# Fitting a helical minibinder to ribosome-binding factor A

How can a binder cover exposed hydrophobic side chains while satisfying the polar groups beside them? This site on ribosome-binding factor A from Chitinophagia poses that problem, mixing phenylalanine, methionine and isoleucine with serines, amides and open loop backbone. Every structure and binding effect described here is computed rather than measured.

Target sequence: MEENKRQKQVGQLIAEEMSDIFQKEGINIIEGGMVSISKVMVTPDLLEARVYLSFFKIKNATDLLHKITDRTGEWRKALGSRVKNQLRRIPNLTFYEDDTLDHVEKMNDIFKKIEEERISREALKENTGE

Starting binder, the first lead: QREARKQRALRILAEKIEALIAIYEELQKEINAAGGGDKALLAAQNAVFKELQKLMRQYNEVKRQ

Co-folded model of the target and the binder:
Amino acid sequence: MEENKRQKQVGQLIAEEMSDIFQKEGINIIEGGMVSISKVMVTPDLLEARVYLSFFKIKNATDLLHKITDRTGEWRKALGSRVKNQLRRIPNLTFYEDDTLDHVEKMNDIFKKIEEERISREALKENTGE
Amino acid sequence: QREARKQRALRILAEKIEALIAIYEELQKEINAAGGGDKALLAAQNAVFKELQKLMRQYNEVKRQ
């Protein structure tokens, strides 16, 4: 889905401010590992922000994602304090693991299956077209 | 060949990231021992963090290939 200019601006602002919030809370660097914000995508109505996280050498990324998500109210309050003069409303935050490579591979698998089904249908037409 | 180049690049970036994380963590210990107000230590740690952010972007870009 393409984002409009305002969505991109708000997403970039949130990504920058959330990165600083995480650093000040000391959660970016954990026991030899790192969590960083890959991107923030905002809905067209600017009411929801999807925060995608990259994990480097985090022993249990799912557990850390859960712990970050459990503090969503805290993160949203901190974000609001930093951007209240720039945003009329502070969006709700939802956190995800960034698995962009997995999504591309899943889409490629889907396209491959669709193409295989198309080829199979064409082969049946040729066998029966006479 | 492409997967092998990708994995080597990821290993090199990972080694750099690991080294800087260790420096970051050592600086944190020094900051705590100094009571938290040493501006030179804080500036040094922030510089390390900025480099970590840069390396993480590169790591994610290679991972995406």

## 1. Glu25Tyr

Can a ring replace an acid on the binder's first helix, as in Glu25Tyr? The variant is predicted to bind worse and is dropped. Glu25 lies against target Ile29 and hydrogen-bonds to the Gly32 backbone. Tyrosine may fit this loop poorly, though the variant cannot be placed reliably.

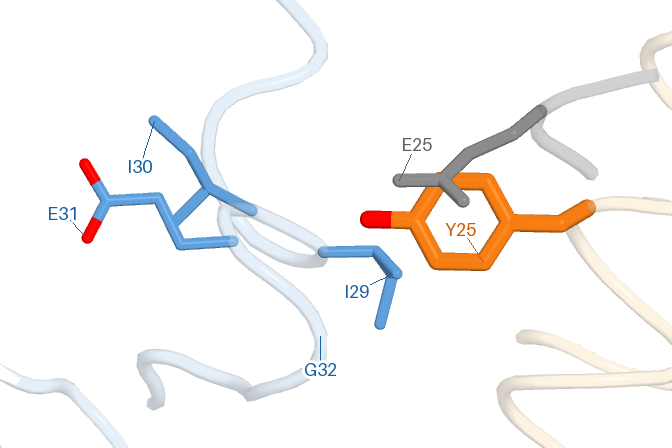
Glu25Tyr, old side chain gray and new orange, with target Ile29, Ile30, Glu31 and Gly32 in blue. Dashes in these pictures mark polar contacts in a single prediction; the discussion ignores those that don't recur across predictions.

## 2. Glu18Phe and Gln53Val

What do the hydrophobic swaps Glu18Phe and Gln53Val bring? They score far below the current lead. Glu18 touches target Phe56 and forms a salt bridge with Lys57, while binder Gln53 only grazes target Ser19 and Met34. Losing the charge pair is a plausible cost, but the new arrangement is uncertain.

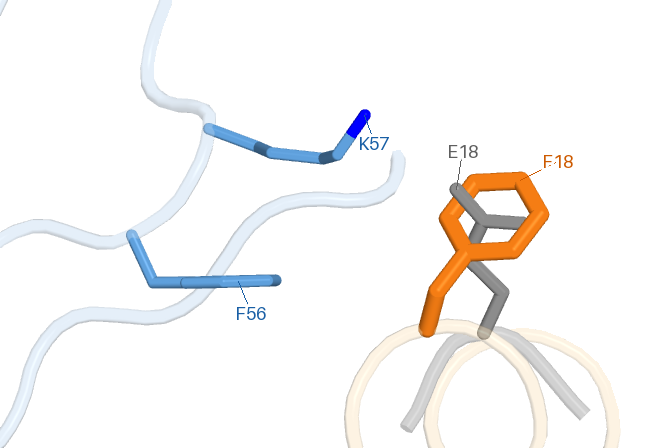
Glu18Phe beside target Phe56 and Lys57.

## 3. Phe49Trp

Is there room on the second helix for Phe49Trp? This design is predicted to bind far better and becomes the current lead. Phenylalanine rests against target Gln23 and Asn28. Tryptophan keeps both, reaches Ile29 and Met34, and hydrogen-bonds to Gln23. Its larger ring and NH donor seem to suit this mixed surface. Binder Tyr24 also gains a hydrogen bond to target Asn28.

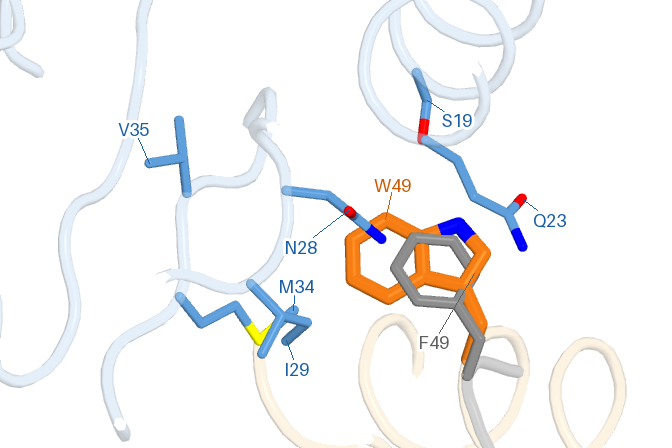
Phe49Trp among target Gln23, Asn28, Ile29 and Met34.

## 4. Arg2Lys and Glu15Ser

Do Arg2Lys and Glu15Ser matter? The variant scores about level with the current lead, which stays. Neither first-helix position holds a steady contact with the target, before or after.

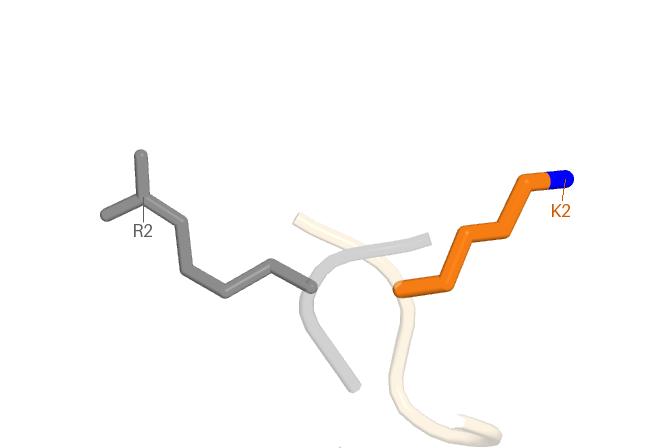
Arg2Lys, with no target residue close enough to draw.

## 5. Glu25Asn and Asn60Phe

How does Glu25Asn fare alongside Asn60Phe? The pair is computed to be unfavorable. The shorter Asn25 keeps a hydrogen bond to the target's Glu31 backbone but loses Gly32 and Ile29. On the second helix, Phe60 trades a hydrogen bond to target Ser54 for packing against Ser54 and Asp99. Either swap could be responsible.

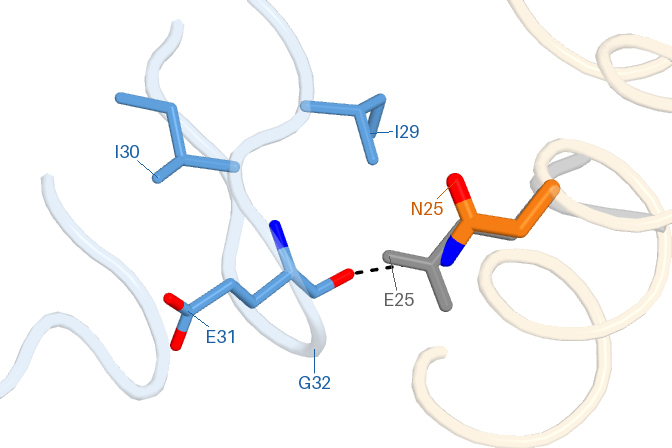
Glu25Asn beside target Ile29 through Gly32.

## 6. Ile17Met and Tyr24Leu

What follows from Ile17Met and Tyr24Leu on the first helix? The result is expected to be a far weaker binder. Met17 still meets target Phe56, and Leu24 still meets target Ile29, but leucine cannot keep tyrosine's hydrogen bond to Asn28. The binder shifts, also losing its bonds to target Glu31 and Gln23, which suggests these polar contacts support one another.

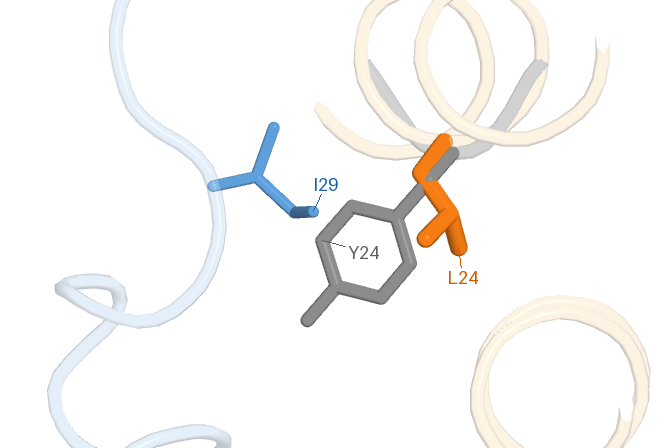
Tyr24Leu near target Ile29, with the old binder laid onto the new pose.

## 7. Met56Asn and Arg64Thr

Does the second helix suit the smaller residues of Met56Asn and Arg64Thr? Together they are predicted to destabilize the complex. Binder Met56 spans target Met34 and Phe56; asparagine gives up Phe56 and hydrogen-bonds to Ser36 and Ser54. The binder moves, and its residue 64 leaves target Thr100 to brush Asp102. The new bonds may not repay the lost packing.

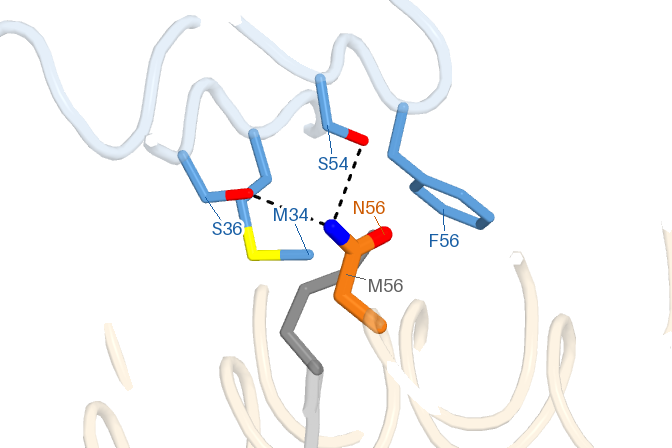
Met56Asn among target Met34, Ser36, Ser54 and Phe56.

## 8. Glu18Leu and Glu25Arg

What if Glu18Leu and Glu25Arg replace two acids? This trial scores below the current lead. Leu18 loses the salt bridge to target Lys57 and reaches Val104, Glu105 and Asn108. Arg25 keeps the bond to target Gly32 and meets Phe56, but leaves Ile29 and Glu31. The first helix shifts toward target Met107 and Phe111, apparently without making up for what it abandons.

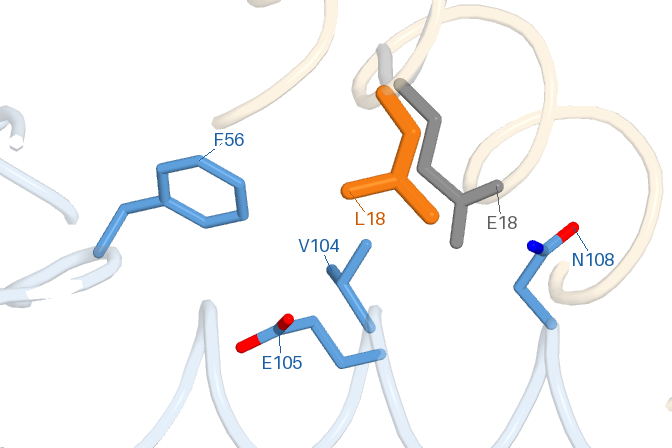
Glu18Leu with target Phe56, Val104, Glu105 and Asn108, the old binder overlaid on the new pose.

## 9. Ile21Val and Asn60Gly

What comes of trimming side chains with Ile21Val and Asn60Gly? The design is predicted to bind worse. Val21, on the first helix, retains target Ile29 and Gly32 but no longer reaches Gly33 or Phe56. Gly60 loses the bond to target Ser54, and glycine may also loosen the helix.

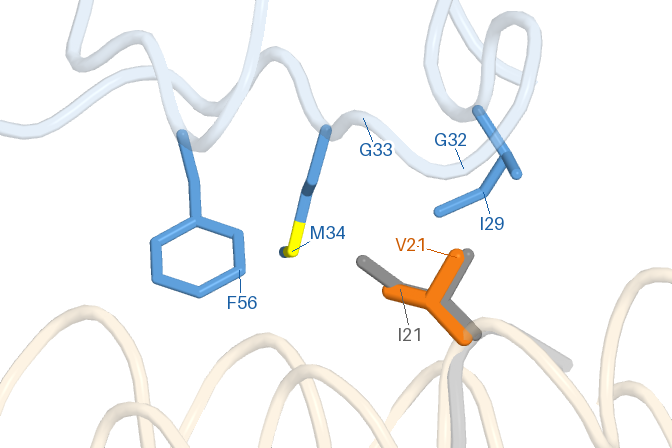
Ile21Val among target Ile29, Gly32, Gly33 and Phe56.

## 10. Ala14Leu and Tyr59Phe

Do Ala14Leu and Tyr59Phe suit the site? They are computed to be strongly unfavorable. Both original residues touch target Phe56. Leu14 still does, but Phe59 moves to target Leu101 and Val104. Binder Ile21, Trp49 and Met56 respectively lose target Gly33, the Gln23 hydrogen bond and Phe56. Crowding by leucine is one possible cause, though neither swap is tested alone.

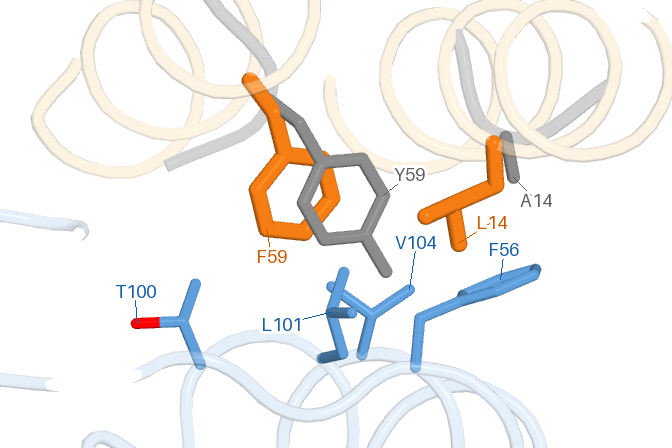
Tyr59Phe and Ala14Leu with target Phe56, Leu101 and Val104, the old binder overlaid on the new pose.

## 11. Gln1Ser and Ile17Met

How does Ile17Met behave when paired with Gln1Ser? The combination is predicted to bind better and becomes the current lead. Residue 1 makes no lasting target contact. Met17, like isoleucine, lies against target Phe56, while binder Met56 gains target Ser54. Methionine's flexibility may ease the packing, and Tyr24Leu now looks the likelier liability in trial 6.

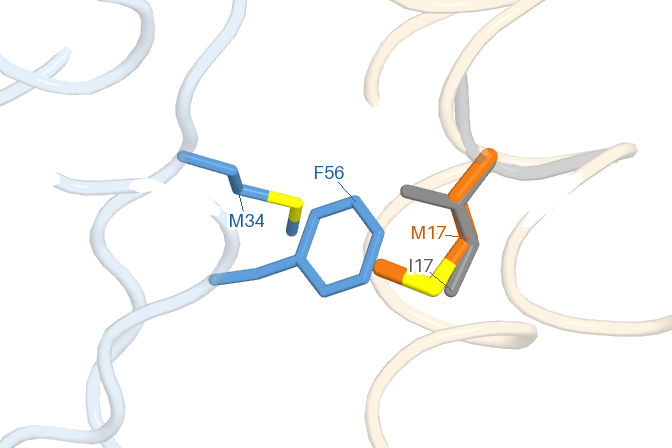
Ile17Met near target Met34 and Phe56, the old binder overlaid on the new pose.

## 12. Glu51Thr

Does Glu51Thr alter anything? Predicted binding is essentially unchanged, and the swap is not kept. Neither side chain at this second-helix position steadily engages the target.

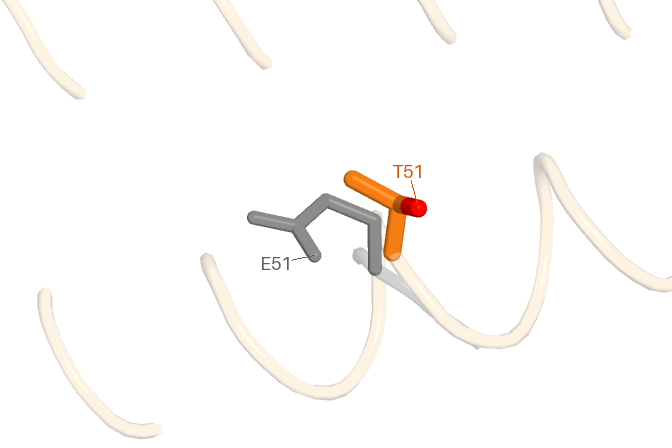
Glu51Thr, with no target residue within drawing range.

## 13. Trp49Ile and Leu52Tyr

Can Trp49Ile and Leu52Tyr move the aromatic bulk one helical turn along? The variant scores far below the current lead. Isoleucine lacks the ring and donor that engage target Gln23, and tyrosine may crowd target Met34, where binder Leu52 sits. With no dependable placement of the variant, both explanations are tentative.

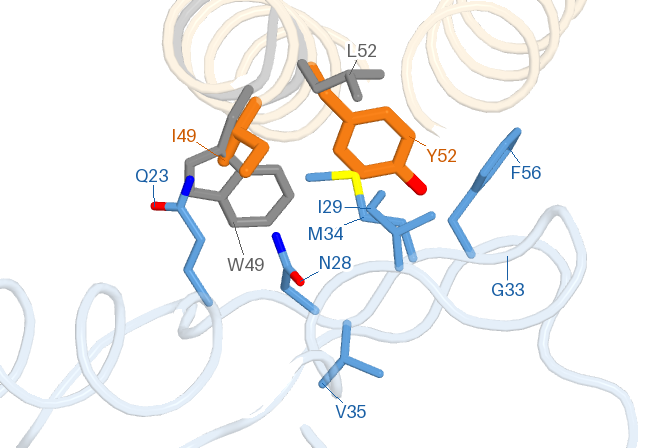
Trp49Ile and Leu52Tyr laid onto the earlier pose, near target Gln23, Asn28, Ile29 and Met34.

## 14. Asn32Asp and Tyr59Arg

What happens when Asn32Asp and Tyr59Arg add charges? They are predicted to stabilize the complex, and both join the current lead. Binder residue 32, on the first helix, has no steady target partner. Arg59 lies against target Phe56 as tyrosine did. A cation–π attraction is conceivable, but the contacts do not explain the gain.

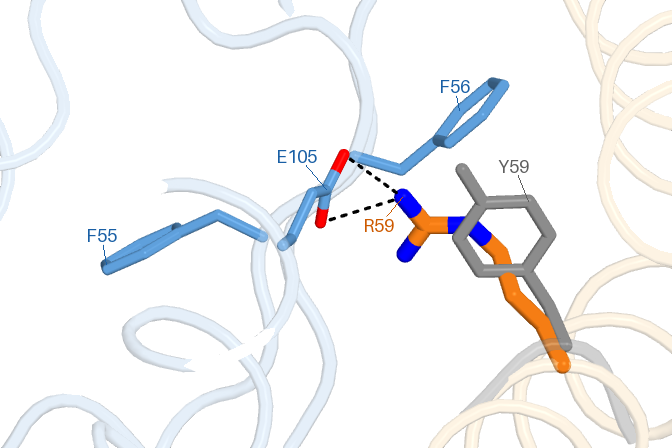
Tyr59Arg beside target Phe55, Phe56 and Glu105.

## 15. Trp49Tyr and Leu52Trp

Will the neighboring rings of Trp49Tyr and Leu52Trp fit? This design is expected to be a much weaker binder. Tyr49 hydrogen-bonds to the target's Val35 backbone instead of Gln23 and loses Ile29. Trp52 spreads from target Met34 onto Val35, Ser36 and Phe56. The binder shifts and its Met56 loses target Met34, so the added bulk may displace existing packing.

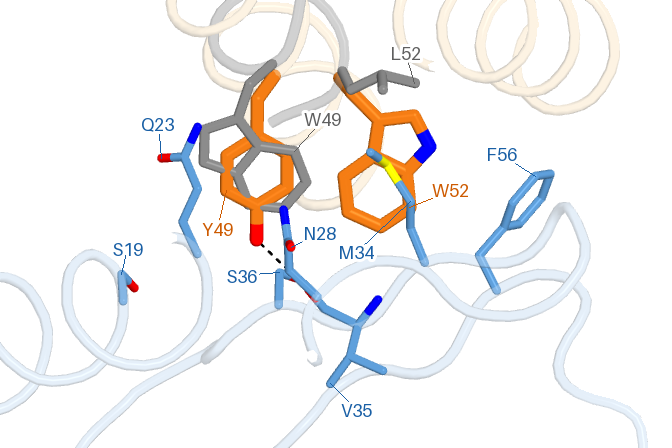
Trp49Tyr and Leu52Trp among target Gln23, Met34, Val35, Ser36 and Phe56.

## 16. Glu25Gln and Gln53Trp

What about Glu25Gln with Gln53Trp? The pair is computed to be unfavorable. Gln25 keeps target Ile29 but loses the Glu31 and Gly32 backbone bonds, suggesting that this loop prefers a carboxylate. Trp53 exchanges glutamine's hydrogen bond to target Ser19 for glancing contacts, and binder Trp49 loses its bond to target Gln23.

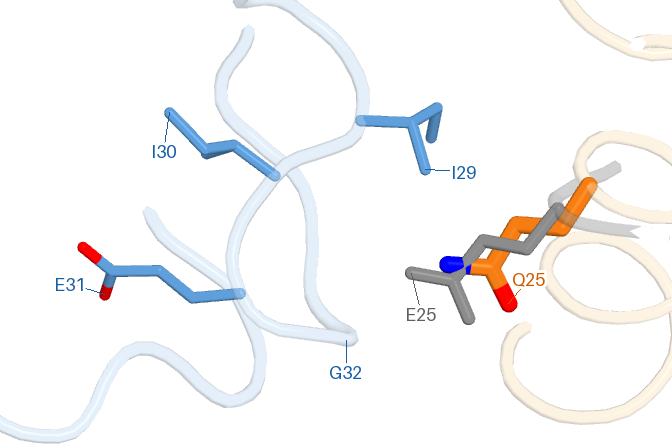
Glu25Gln beside target Ile29 through Gly32.

## 17. Ile21Leu

Does moving a methyl branch, as in Ile21Leu, register? The variant is predicted to bind worse. Leucine keeps target Ile29, Gly33 and Phe56 but loses Gly32. Although binder Met56 gains target Phe55, binder Glu25 loses its packing and hydrogen bonds at the loop. Isoleucine's shape probably helps seat that neighbor.

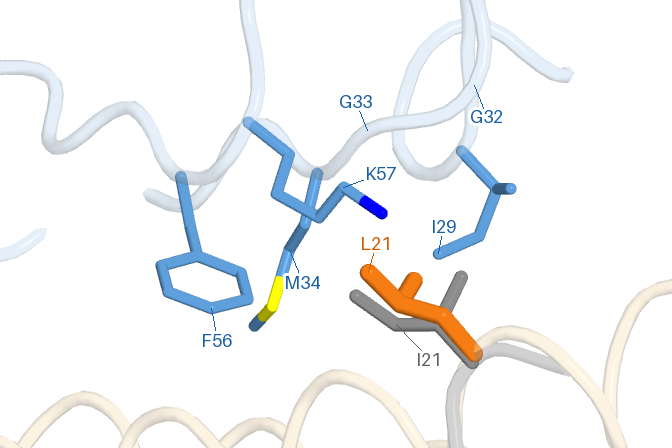
Ile21Leu among target Ile29, Gly32, Gly33 and Phe56, the old binder overlaid on the new pose.

## What this target wants

The best design comes from trial 14. It carries Gln1Ser, Ile17Met, Asn32Asp, Phe49Trp and Tyr59Arg, and is predicted to bind far better than the start, with a confidently modelled interface.

Final sequence: SREARKQRALRILAEKMEALIAIYEELQKEIDAAGGGDKALLAAQNAVWKELQKLMRQRNEVKRQ

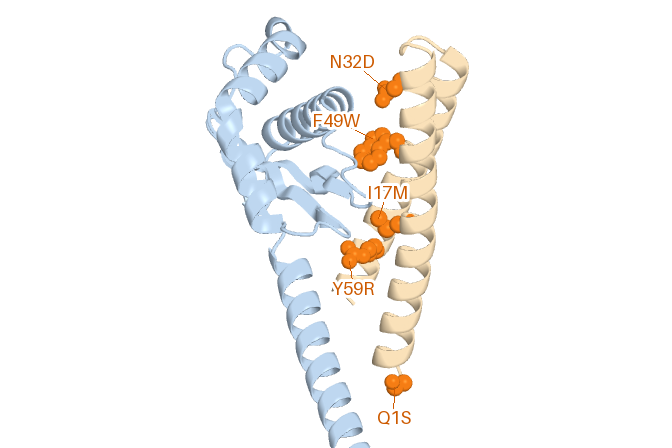
The final complex, target pale blue and binder pale orange, with side chains that differ from the start as orange spheres.

The predictions favor tryptophan at binder position 49, where one side chain covers target Ile29 and Met34 and bonds to Gln23. Around target Phe56, they favor a close fit from the binder's small Ala14, branched Ile21, flexible Met17 and Met56, and long Arg59, with Leu52 covering target Met34.

Polar pairs border this core. Naming the binder first, Glu25 holds the Glu31–Gly32 backbone, Tyr24 bonds to Asn28, Gln53 to Ser19 and Asn60 to Ser54, while salt bridges join Glu18 to Lys57 and Lys63 to Glu105.

The evidence is clearest at binder positions 21, 25 and 49, where swaps are tested alone. There the predictions favor keeping isoleucine, glutamate and tryptophan. Paired swaps also suggest avoiding extra bulk at 14 and 52, a short polar residue at 56, and greasy replacements for the border's hydrogen bonds and salt bridges.